The target is an SRPBCC domain-containing protein from Corynebacterium: MRDFTASFSVPATREEVYEAITKPKTWWDERVEGDAAEQGSEFHYSDDDRYVGFSVKEADDGKRIVWDVEPTDNPKEDHEWDDTSLIFDIEEDESGKTKVNFTHRGMRPHDSGYEEIAKEWRERIAKGLQPLIRRREENSTDS

The starting binder is a nanobody, numbered sequentially along its chain: QVQLQESGGGLVQAGGSLRLSCAASGNISDIFEIGWYRQAPGKEREFVAAISDGDVTFYADSVKGRFTISRDNAKNTVYLQMNSLKPEDTAVYYCASDDYLYWGQGTQVTVSS

Folding the sequences together gives this model.
């Protein structure tokens, strides 16, 4: 099994970070639909080429979220995501900032799809999620 | 144009450490992410680690906990600190921009048992 991981720290609270993560429509893709925040809820991502469905397996406010990839009837289902999970661990780091550890767990190590998914995550985390949280903090702390 | 240049490779015994540097020059304001990749003889190039403009870090499973990526904006340089080196870490190491348009020439890392 092969995991993708990303890490960053921001000067936001754990609760602010958790709230941002659970609204993937704002940082991942506007085509995300459903509820990504409440345990037991479902959401999905769909574009012209693929569909990926998720359930919220764990939702521990300010600490952790786990989204399991769920099989679907959709003919565009992207099977590179089968049997994998998306995990966000949120904690206070040694400097008092909030550290986020993202893991896409359980991908197959020899599939060509891993590298494309990993590139997409690097973009979504580094150009979407992390800057969104930082911009919100900069706006809230300016007088 | 951007130029990337690696340095710091060499020969080291298993369990040892090396620090690689990737110095960037040219129109570097357009680079969001610098990544390290490696290629052993007869194998495909593989991802090692990357760091973004906002200090988001990424690691391959095989190096997580042993390698640390960092950068010094004053020197326009990205570092890869490689600890607990193993013979399977032997490869030519390259740094590259996130769009893969700019690559360094590579630096050889050889870990002897």
């Amino acid at each position: 099994m092969r995991d993708f991981t990303a890490s960053f720290s921001v000067p936001a609270t754990r609760e602010e970070v958790y709230e941002a993560i659970t609204k993937p429509k704002t940082w991942w893709d506007e085509r995300v639909e459903g509820d990504a925040a409440e345990q037991g809820s479902e959401f999905h991502y769909s574009d012209d080429d693929r569909y990926v469905g998720f359930s919220v397996k764990e939702a521990d406010d300010g600490k952790r979220i786990v989204w399991d990839v769920e099989p679907t009837d959709n003919p565009k289902e992207d099977h590179e995501w089968d049997d994998t999970s998306l995990i966000f661990d949120i904690e206070e780091d040694e400097s008092g900032k909030t550290k986020v550890n993202f893991t896409h767990r359980g991908m197959r190590p020899h599939d060509s799809g891993y590298e494309e998914i990993a590139k997409e995550w690097r973009e979504r985390i580094a150009k979407g999620l992390q800057p969104l949280i930082r911009r919100r903090e900069e706006n809230s702390t300016d007088s | 144009q951007v130029q990337l240049q690696e340095s710091g490779g060499g020969l080291v015994q298993a369990g040892g450490s090396l620090r690689l540097s990737c110095a960037a020059s040219g129109n570097i304001s357009d680079i969001f992410e610098i990544g390290w990749y490696r290629q052993a003889p007869g194998k495909e190039r593989e991802f090692v680690a990357a760091i973004s403009d906002g200090d988001v870090t990424f690691y391959a499973d095989s190096v997580k906990g042993r390698f640390t990526i960092s950068r010094d904006n004053a020197k326009n340089t990205v570092y890869l600190q490689m600890n607990s080196l193993k013979p399977e870490d032997t490869a030519v190491y390259y740094c590259a921009s996130d769009d893969y348009l700019y690559w360094g020439q590579g630096t050889q890392v050889t870990v002897s048992s």

The site spans a target strand, from Arg2 to Phe8, and a helical face bearing Arg122, Ala126, Lys127 and Gln130. From the binder's CDR2, Thr57 pairs backbone to backbone with target Ser7, while Val56 and Phe58 pack against both strand and helix. Binder Phe32 rests on target Lys127, and binder Glu33 and Tyr100 meet target Arg122 through a salt bridge and a hydrogen bond, respectively.

All structures and effects described here are computed, and none has been confirmed by experiment. Each mutant is made from and compared with the template, the best binder so far, and every mutation is in the binder.

The first mutant, Phe32 to Leu with Gly54 to Pro, is predicted to associate far less readily than the template. No reliable pose emerges. The backbone of Gly54 normally hydrogen bonds to target Gln130, and proline, which is rigid and lacks an amide hydrogen, may disturb that arrangement.

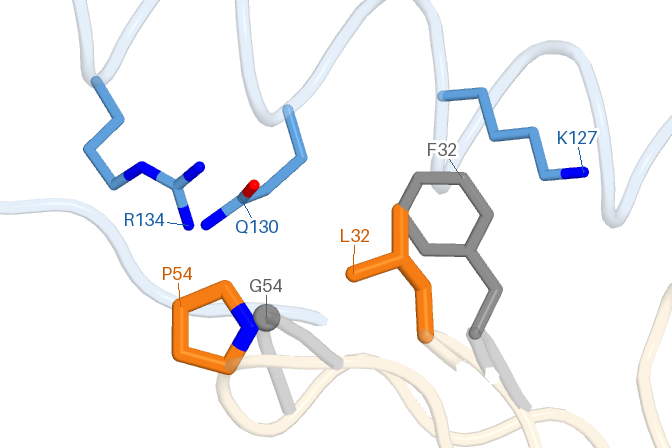
Gly54 to Pro and Phe32 to Leu near target Lys127, Gln130 and Arg134, with old side chains gray, new ones orange and target residues blue. Throughout, dashed lines are the polar contacts of just the one model drawn; a bond that most other predictions lack is treated as absent in the text.

With Val56 to Leu, Tyr59 to His and Asp98 to Gln, binding is expected to fall sharply. The binder has no dependable placement. Val56 had fitted against target Phe8, Ala126 and Gln130, where a longer leucine might crowd. Tyr59 had hydrogen bonded to the backbone of target Thr5, and Asp98 in CDR3 had only grazed the target.

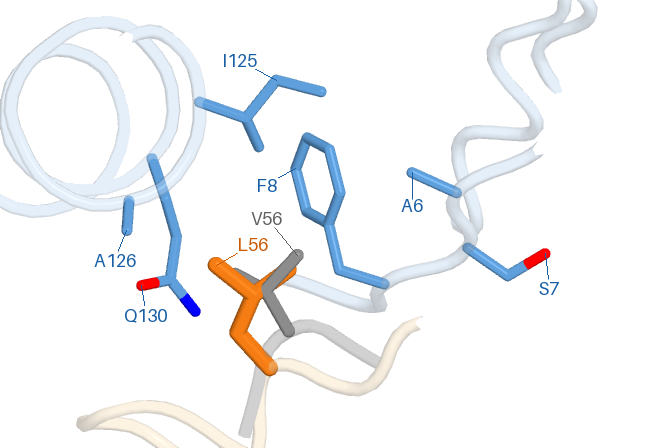
Val56 to Leu among target Phe8, Ile125, Ala126 and Gln130.

As a result of Thr57 to Val and Phe58 to Leu, much predicted affinity is lost. The pose becomes uncertain. Valine could in principle keep the backbone pairing with target Ser7, and leucine could still cover target Phe4, Ala6 and Arg122, so the old contacts offer no clear explanation.

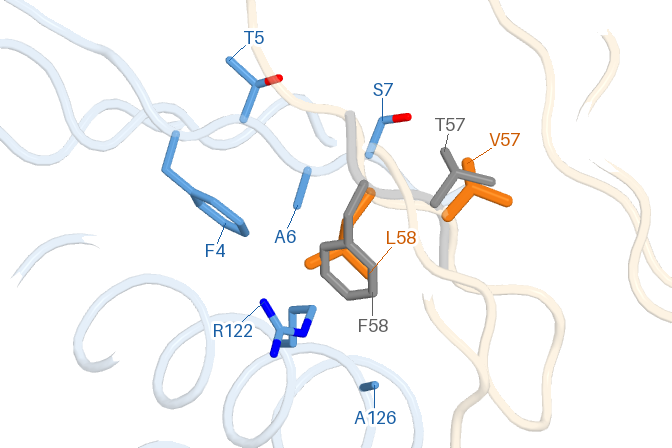
Phe58 to Leu and Thr57 to Val beside target Phe4, Ala6, Ser7 and Arg122.

The form carrying Val56 to Ala, Thr57 to Ser and Phe58 to His is modelled to grip the target far less tightly. It finds no settled pose. Three consecutive CDR2 residues become smaller or more polar, which plausibly strips away the nonpolar surface laid against the target strand.

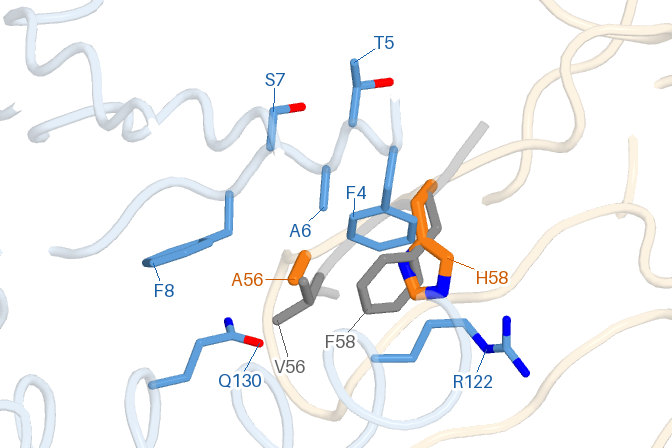
Phe58 to His and Val56 to Ala near target Phe4, Ala6, Phe8 and Arg122.

Changing Gly54 to Ser and Tyr100 to Arg seems to hurt predicted binding. Serine keeps the backbone hydrogen bond to target Gln130 and adds another. In CDR3, however, the hydrogen bond to target Arg122 gives way to two positive charges close together, and their repulsion may outweigh the new bond.

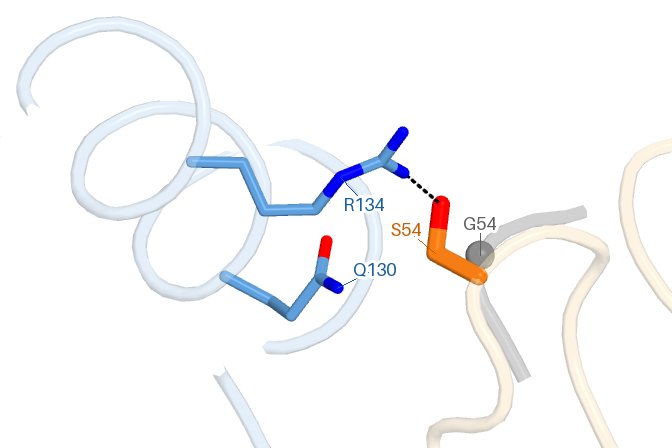
Gly54 to Ser beside target Gln130 and Arg134.

The mutant combining Phe32 to Tyr, Ala50 to Ile and Gly54 to Arg is predicted to associate much less readily. Its placement is unresolved. Ala50 had no lasting contact with the target, but all three residues grow, and the arginine brings positive charge toward a helix that already carries target Lys127 and Arg134.

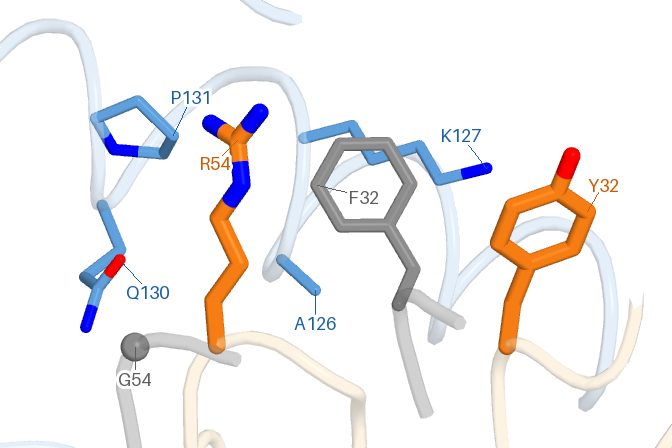
Gly54 to Arg and Phe32 to Tyr near target Ala126, Lys127 and Gln130.

Once Phe58 to Tyr and Tyr59 to His are made, binding is expected to increase. Tyr58 covers the same target residues as phenylalanine, namely Phe4, Ala6 and Arg122, and binder Val56 now reaches target Ile125. Two hydrogen bonds disappear, from position 59 to target Thr5 and from binder Tyr100 to target Arg122. Better nonpolar packing may compensate, though neither mutation can be credited alone. This mutant becomes the template.

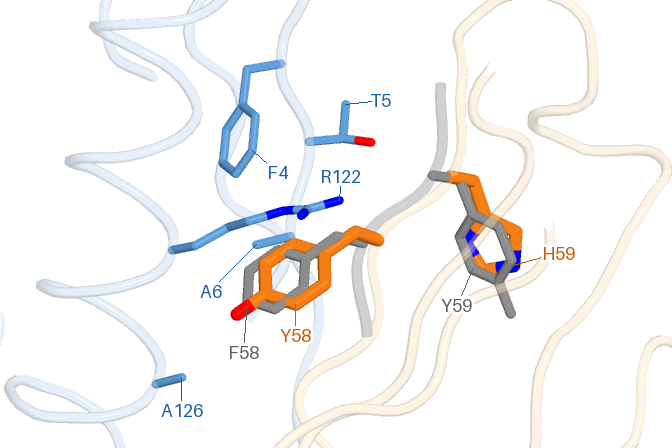
Phe58 to Tyr and Tyr59 to His beside target Phe4, Thr5, Ala6 and Arg122.

Through Ser29 to Asp, Tyr58 to Phe and His59 to Tyr, predicted affinity is lost. Position 29 stays clear of the target. Both earlier hydrogen bonds return, and Phe58 also touches target Ala126, but binder Val56 leaves target Ile125 and binder Asp61 loses its bond to the backbone of target Asp3. The recovered bonds apparently do not make up the difference.

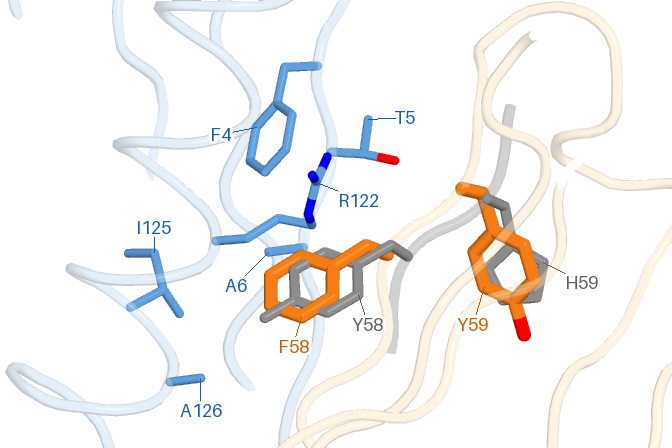
Tyr58 to Phe and His59 to Tyr near target Phe4, Thr5, Arg122 and Ile125.

The form with Phe32 to Ser, Ser52 to Lys and Tyr58 to Ser has a far weaker predicted grip. No trustworthy complex forms in the model. Two rings that covered the site give way to small polar groups, and Ser52, which just brushed target Ala126, becomes a long cation beside a basic helix. Either could contribute.

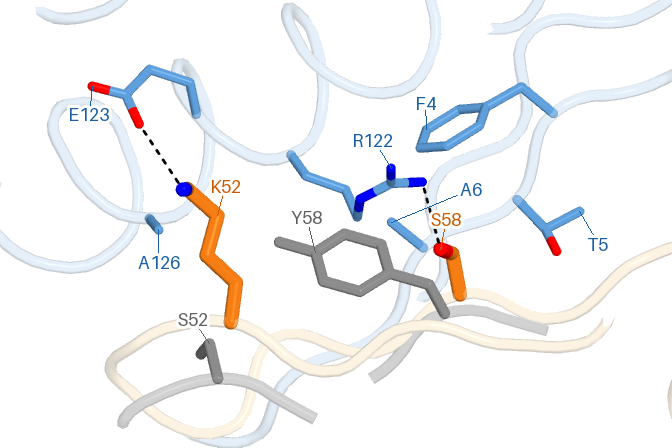
Tyr58 to Ser and Ser52 to Lys near target Phe4, Arg122, Glu123 and Ala126.

Changing Tyr58 to Phe, His59 to Tyr and Leu101 to Asp appears to harm modelled binding. Position 101 makes no persistent contact, and positions 58 and 59 keep their partners, but binder Val56 again loses target Ile125. That contact has now tracked the Tyr58 and His59 pair through three mutants, suggesting that the pair helps seat CDR2.

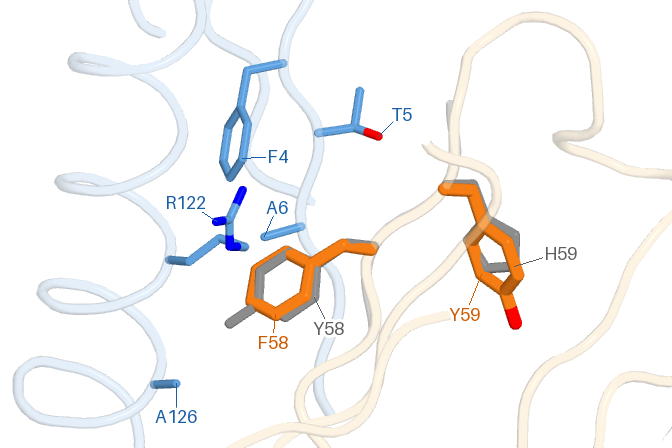
Tyr58 to Phe and His59 to Tyr beside target Phe4, Thr5, Ala6 and Arg122.

The mutant bearing Phe32 to Met, Glu33 to Arg and Ser52 to Arg is computed to associate far less readily. It yields no credible pose. The acid that paired with target Arg122 is reversed in charge and a second arginine is added, so repulsion from the helix is a likely cause.

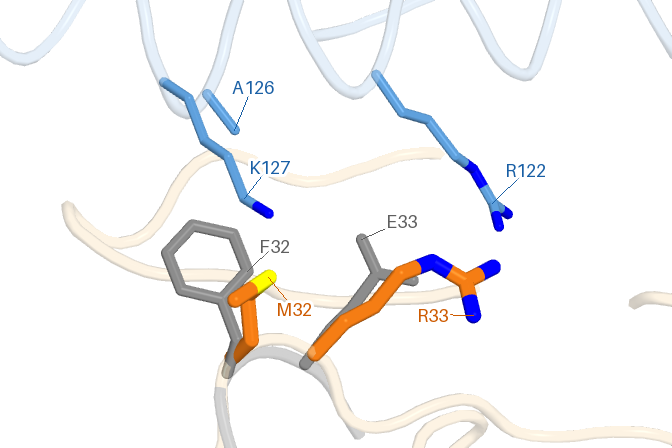
Phe32 to Met and Glu33 to Arg, laid onto the template's pose, near target Arg122, Ala126 and Lys127.

With Phe32 to Leu and Ser52 to Asp, binding is expected to stay about level. Leu32 gives up the packing on target Ala126 and Lys127, while Asp52, like serine, merely skims Ala126. Binder Phe47 loses target Arg122, and binder Val56 loses target Phe8 and Ile125. The contacts do not explain why these losses cost so little, but neither the ring at 32 nor the Ile125 contact looks essential. The template is kept.

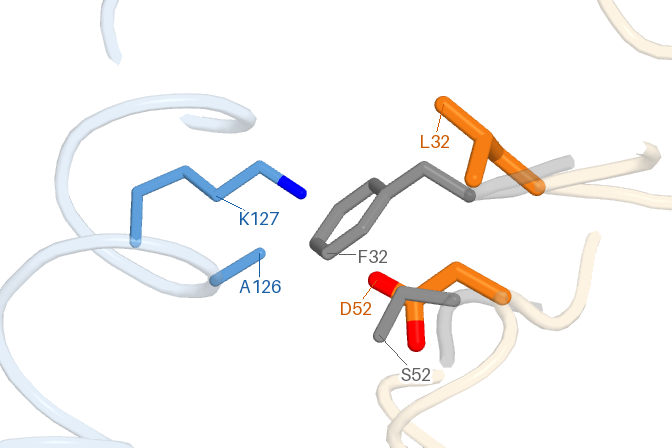
Phe32 to Leu and Ser52 to Asp beside target Ala126 and Lys127.

As a result of Gly54 to Ser, Val56 to Ile and Tyr58 to Leu, predicted affinity drops steeply. The pose is undetermined. Ser54 was compatible with a defined pose earlier, which casts suspicion on the other two mutations. Both are nonpolar, so shape may matter where CDR2 meets target Phe4, Phe8 and Ile125.

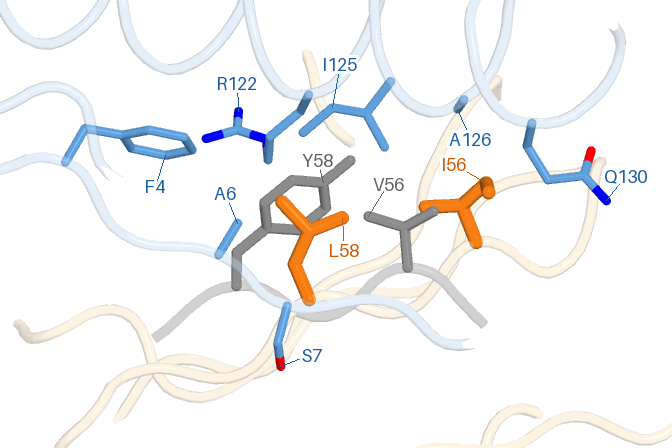
Val56 to Ile and Tyr58 to Leu among target Phe4, Ala6, Arg122 and Ile125.

The form carrying Glu33 to Gln and Val56 to Asp is predicted to hold the target much less tightly. It cannot be placed with confidence. Glutamine cannot make the salt bridge to target Arg122, and aspartate puts a charge against target Phe8, Ile125 and Ala126, where shedding its water would probably be costly.

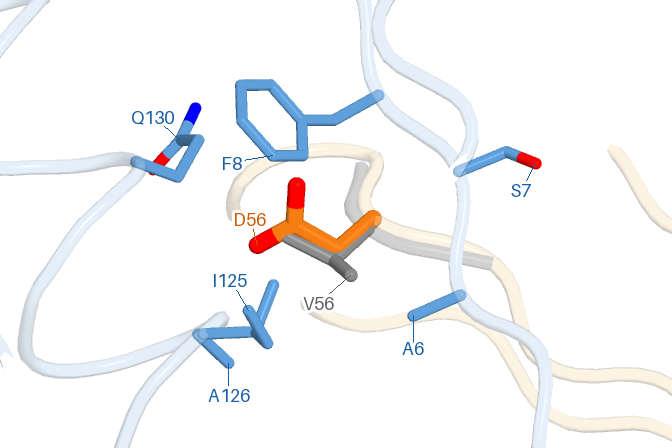
Val56 to Asp, laid onto the template's pose, among target Phe8, Ile125, Ala126 and Gln130.

Changing Phe32 to Asp, Glu33 to Tyr and Tyr58 to Ile seems to help predicted binding. Asp32 replaces packing with a salt bridge to target Lys127. Tyr33 gives up the salt bridge to target Arg122, but hydrogen bonds to its backbone and packs against both it and Ala126. Ile58 retains target Phe4, Ala6 and Arg122, so that position need not be aromatic. In effect, CDR1 swaps the places of its acid and its ring, which may suit the helix better. All three mutations pass together into the new template.

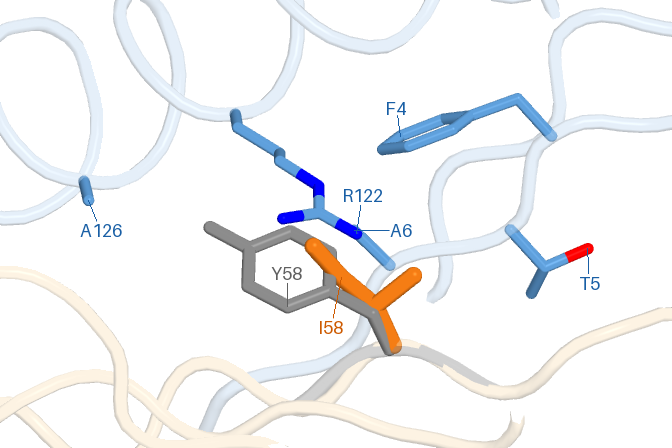
Tyr58 to Ile beside target Phe4, Ala6, Arg122 and Ala126.

The mutant with Asp32 to Phe and His59 to Tyr is predicted to associate far less readily. Phe32 packs against target Ala126 and Lys127 but forfeits the salt bridge, while position 59 still only grazes target Thr5. At target Arg122, binder Asp99 gains a salt bridge and binder Phe47 loses contact. The result suggests that the charge pair with Lys127 matters, although Tyr59 may share responsibility.

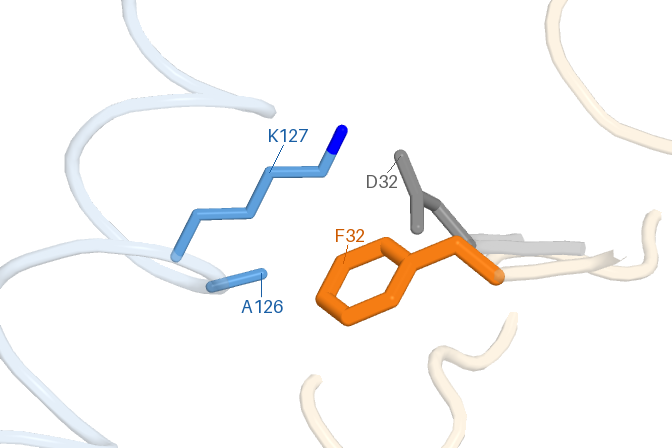
Asp32 to Phe beside target Ala126 and Lys127.

Once Gly54 to Asp, Val56 to Tyr and Ile58 to Gln are introduced, binding is expected to decrease greatly. Asp54 forms a salt bridge with target Arg134, Tyr56 hydrogen bonds to the backbone of target Trp121, and Gln58 trades target Ala6 and Arg122 for Ala118. Binder Tyr37 and Phe47 now meet target Glu115, while binder Asp32 and Tyr33 lose their bonds to the helix. The larger residue at 56 may have shifted the whole binder, gaining new contacts at the expense of better ones.

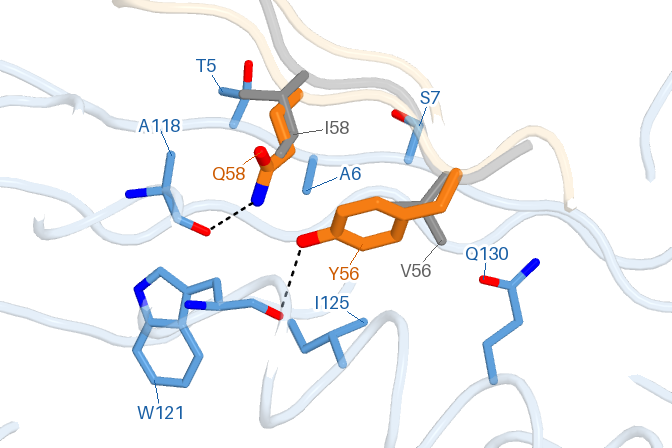
Val56 to Tyr and Ile58 to Gln near target Ala6, Ala118, Trp121 and Ile125.

Through Ser52 to Glu and Gly54 to Asp, a great deal of predicted affinity is lost. No convincing pose remains, although acids might seem suited to this basic helix. The backbone of Gly54 had hydrogen bonded to target Gln130 and Arg134, and it may depend on a conformation that glycine adopts most easily.

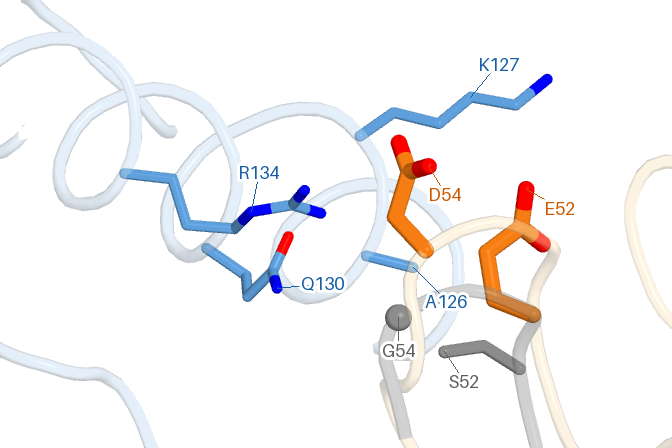
Gly54 to Asp and Ser52 to Glu near target Ala126, Lys127, Gln130 and Arg134.

The best design overall carries Phe32 to Asp, Glu33 to Tyr, Phe58 to Ile and Tyr59 to His. It is predicted to bind far better than the starting nanobody, through a confidently modelled interface.

Its sequence is: QVQLQESGGGLVQAGGSLRLSCAASGNISDIDYIGWYRQAPGKEREFVAAISDGDVTIHADSVKGRFTISRDNAKNTVYLQMNSLKPEDTAVYYCASDDYLYWGQGTQVTVSS

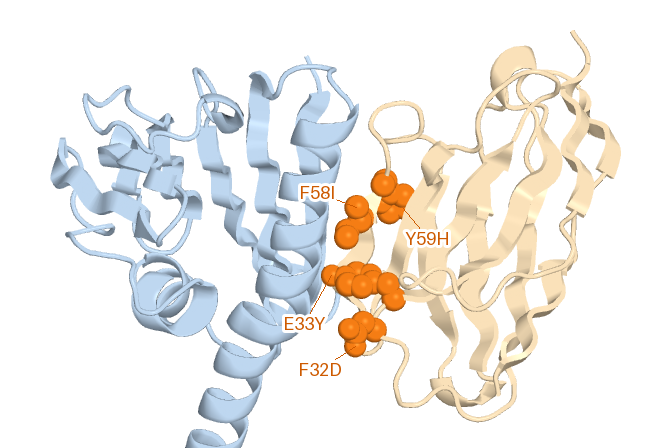
The whole final complex, with the target pale blue, the binder pale orange and the side chains that differ from the start shown as orange spheres.

The predictions favor a binder whose CDR2 bridges the target's strand and helix. Binder Thr57 supplies backbone pairing with target Ser7, and Gly54 presents its backbone to target Gln130 and Arg134. Position 56 appears to want a compact nonpolar side chain against target Phe8, Ile125 and Ala126. Position 58 needs to cover target Phe4, Ala6 and Arg122, as isoleucine, tyrosine and phenylalanine do, though mutants containing leucine there fare poorly. Histidine accompanies the better designs at 59 despite making little contact. In CDR1, the favored pair is an acid at 32 for target Lys127 and a tyrosine at 33 against target Arg122 and Ala126.

The predictions disfavor added positive charge facing the helix, small or polar residues in place of the packing at 58, and replacement of Gly54 or Val56. Because every mutant combines several mutations, these preferences are inferences from patterns, and no single substitution has been isolated.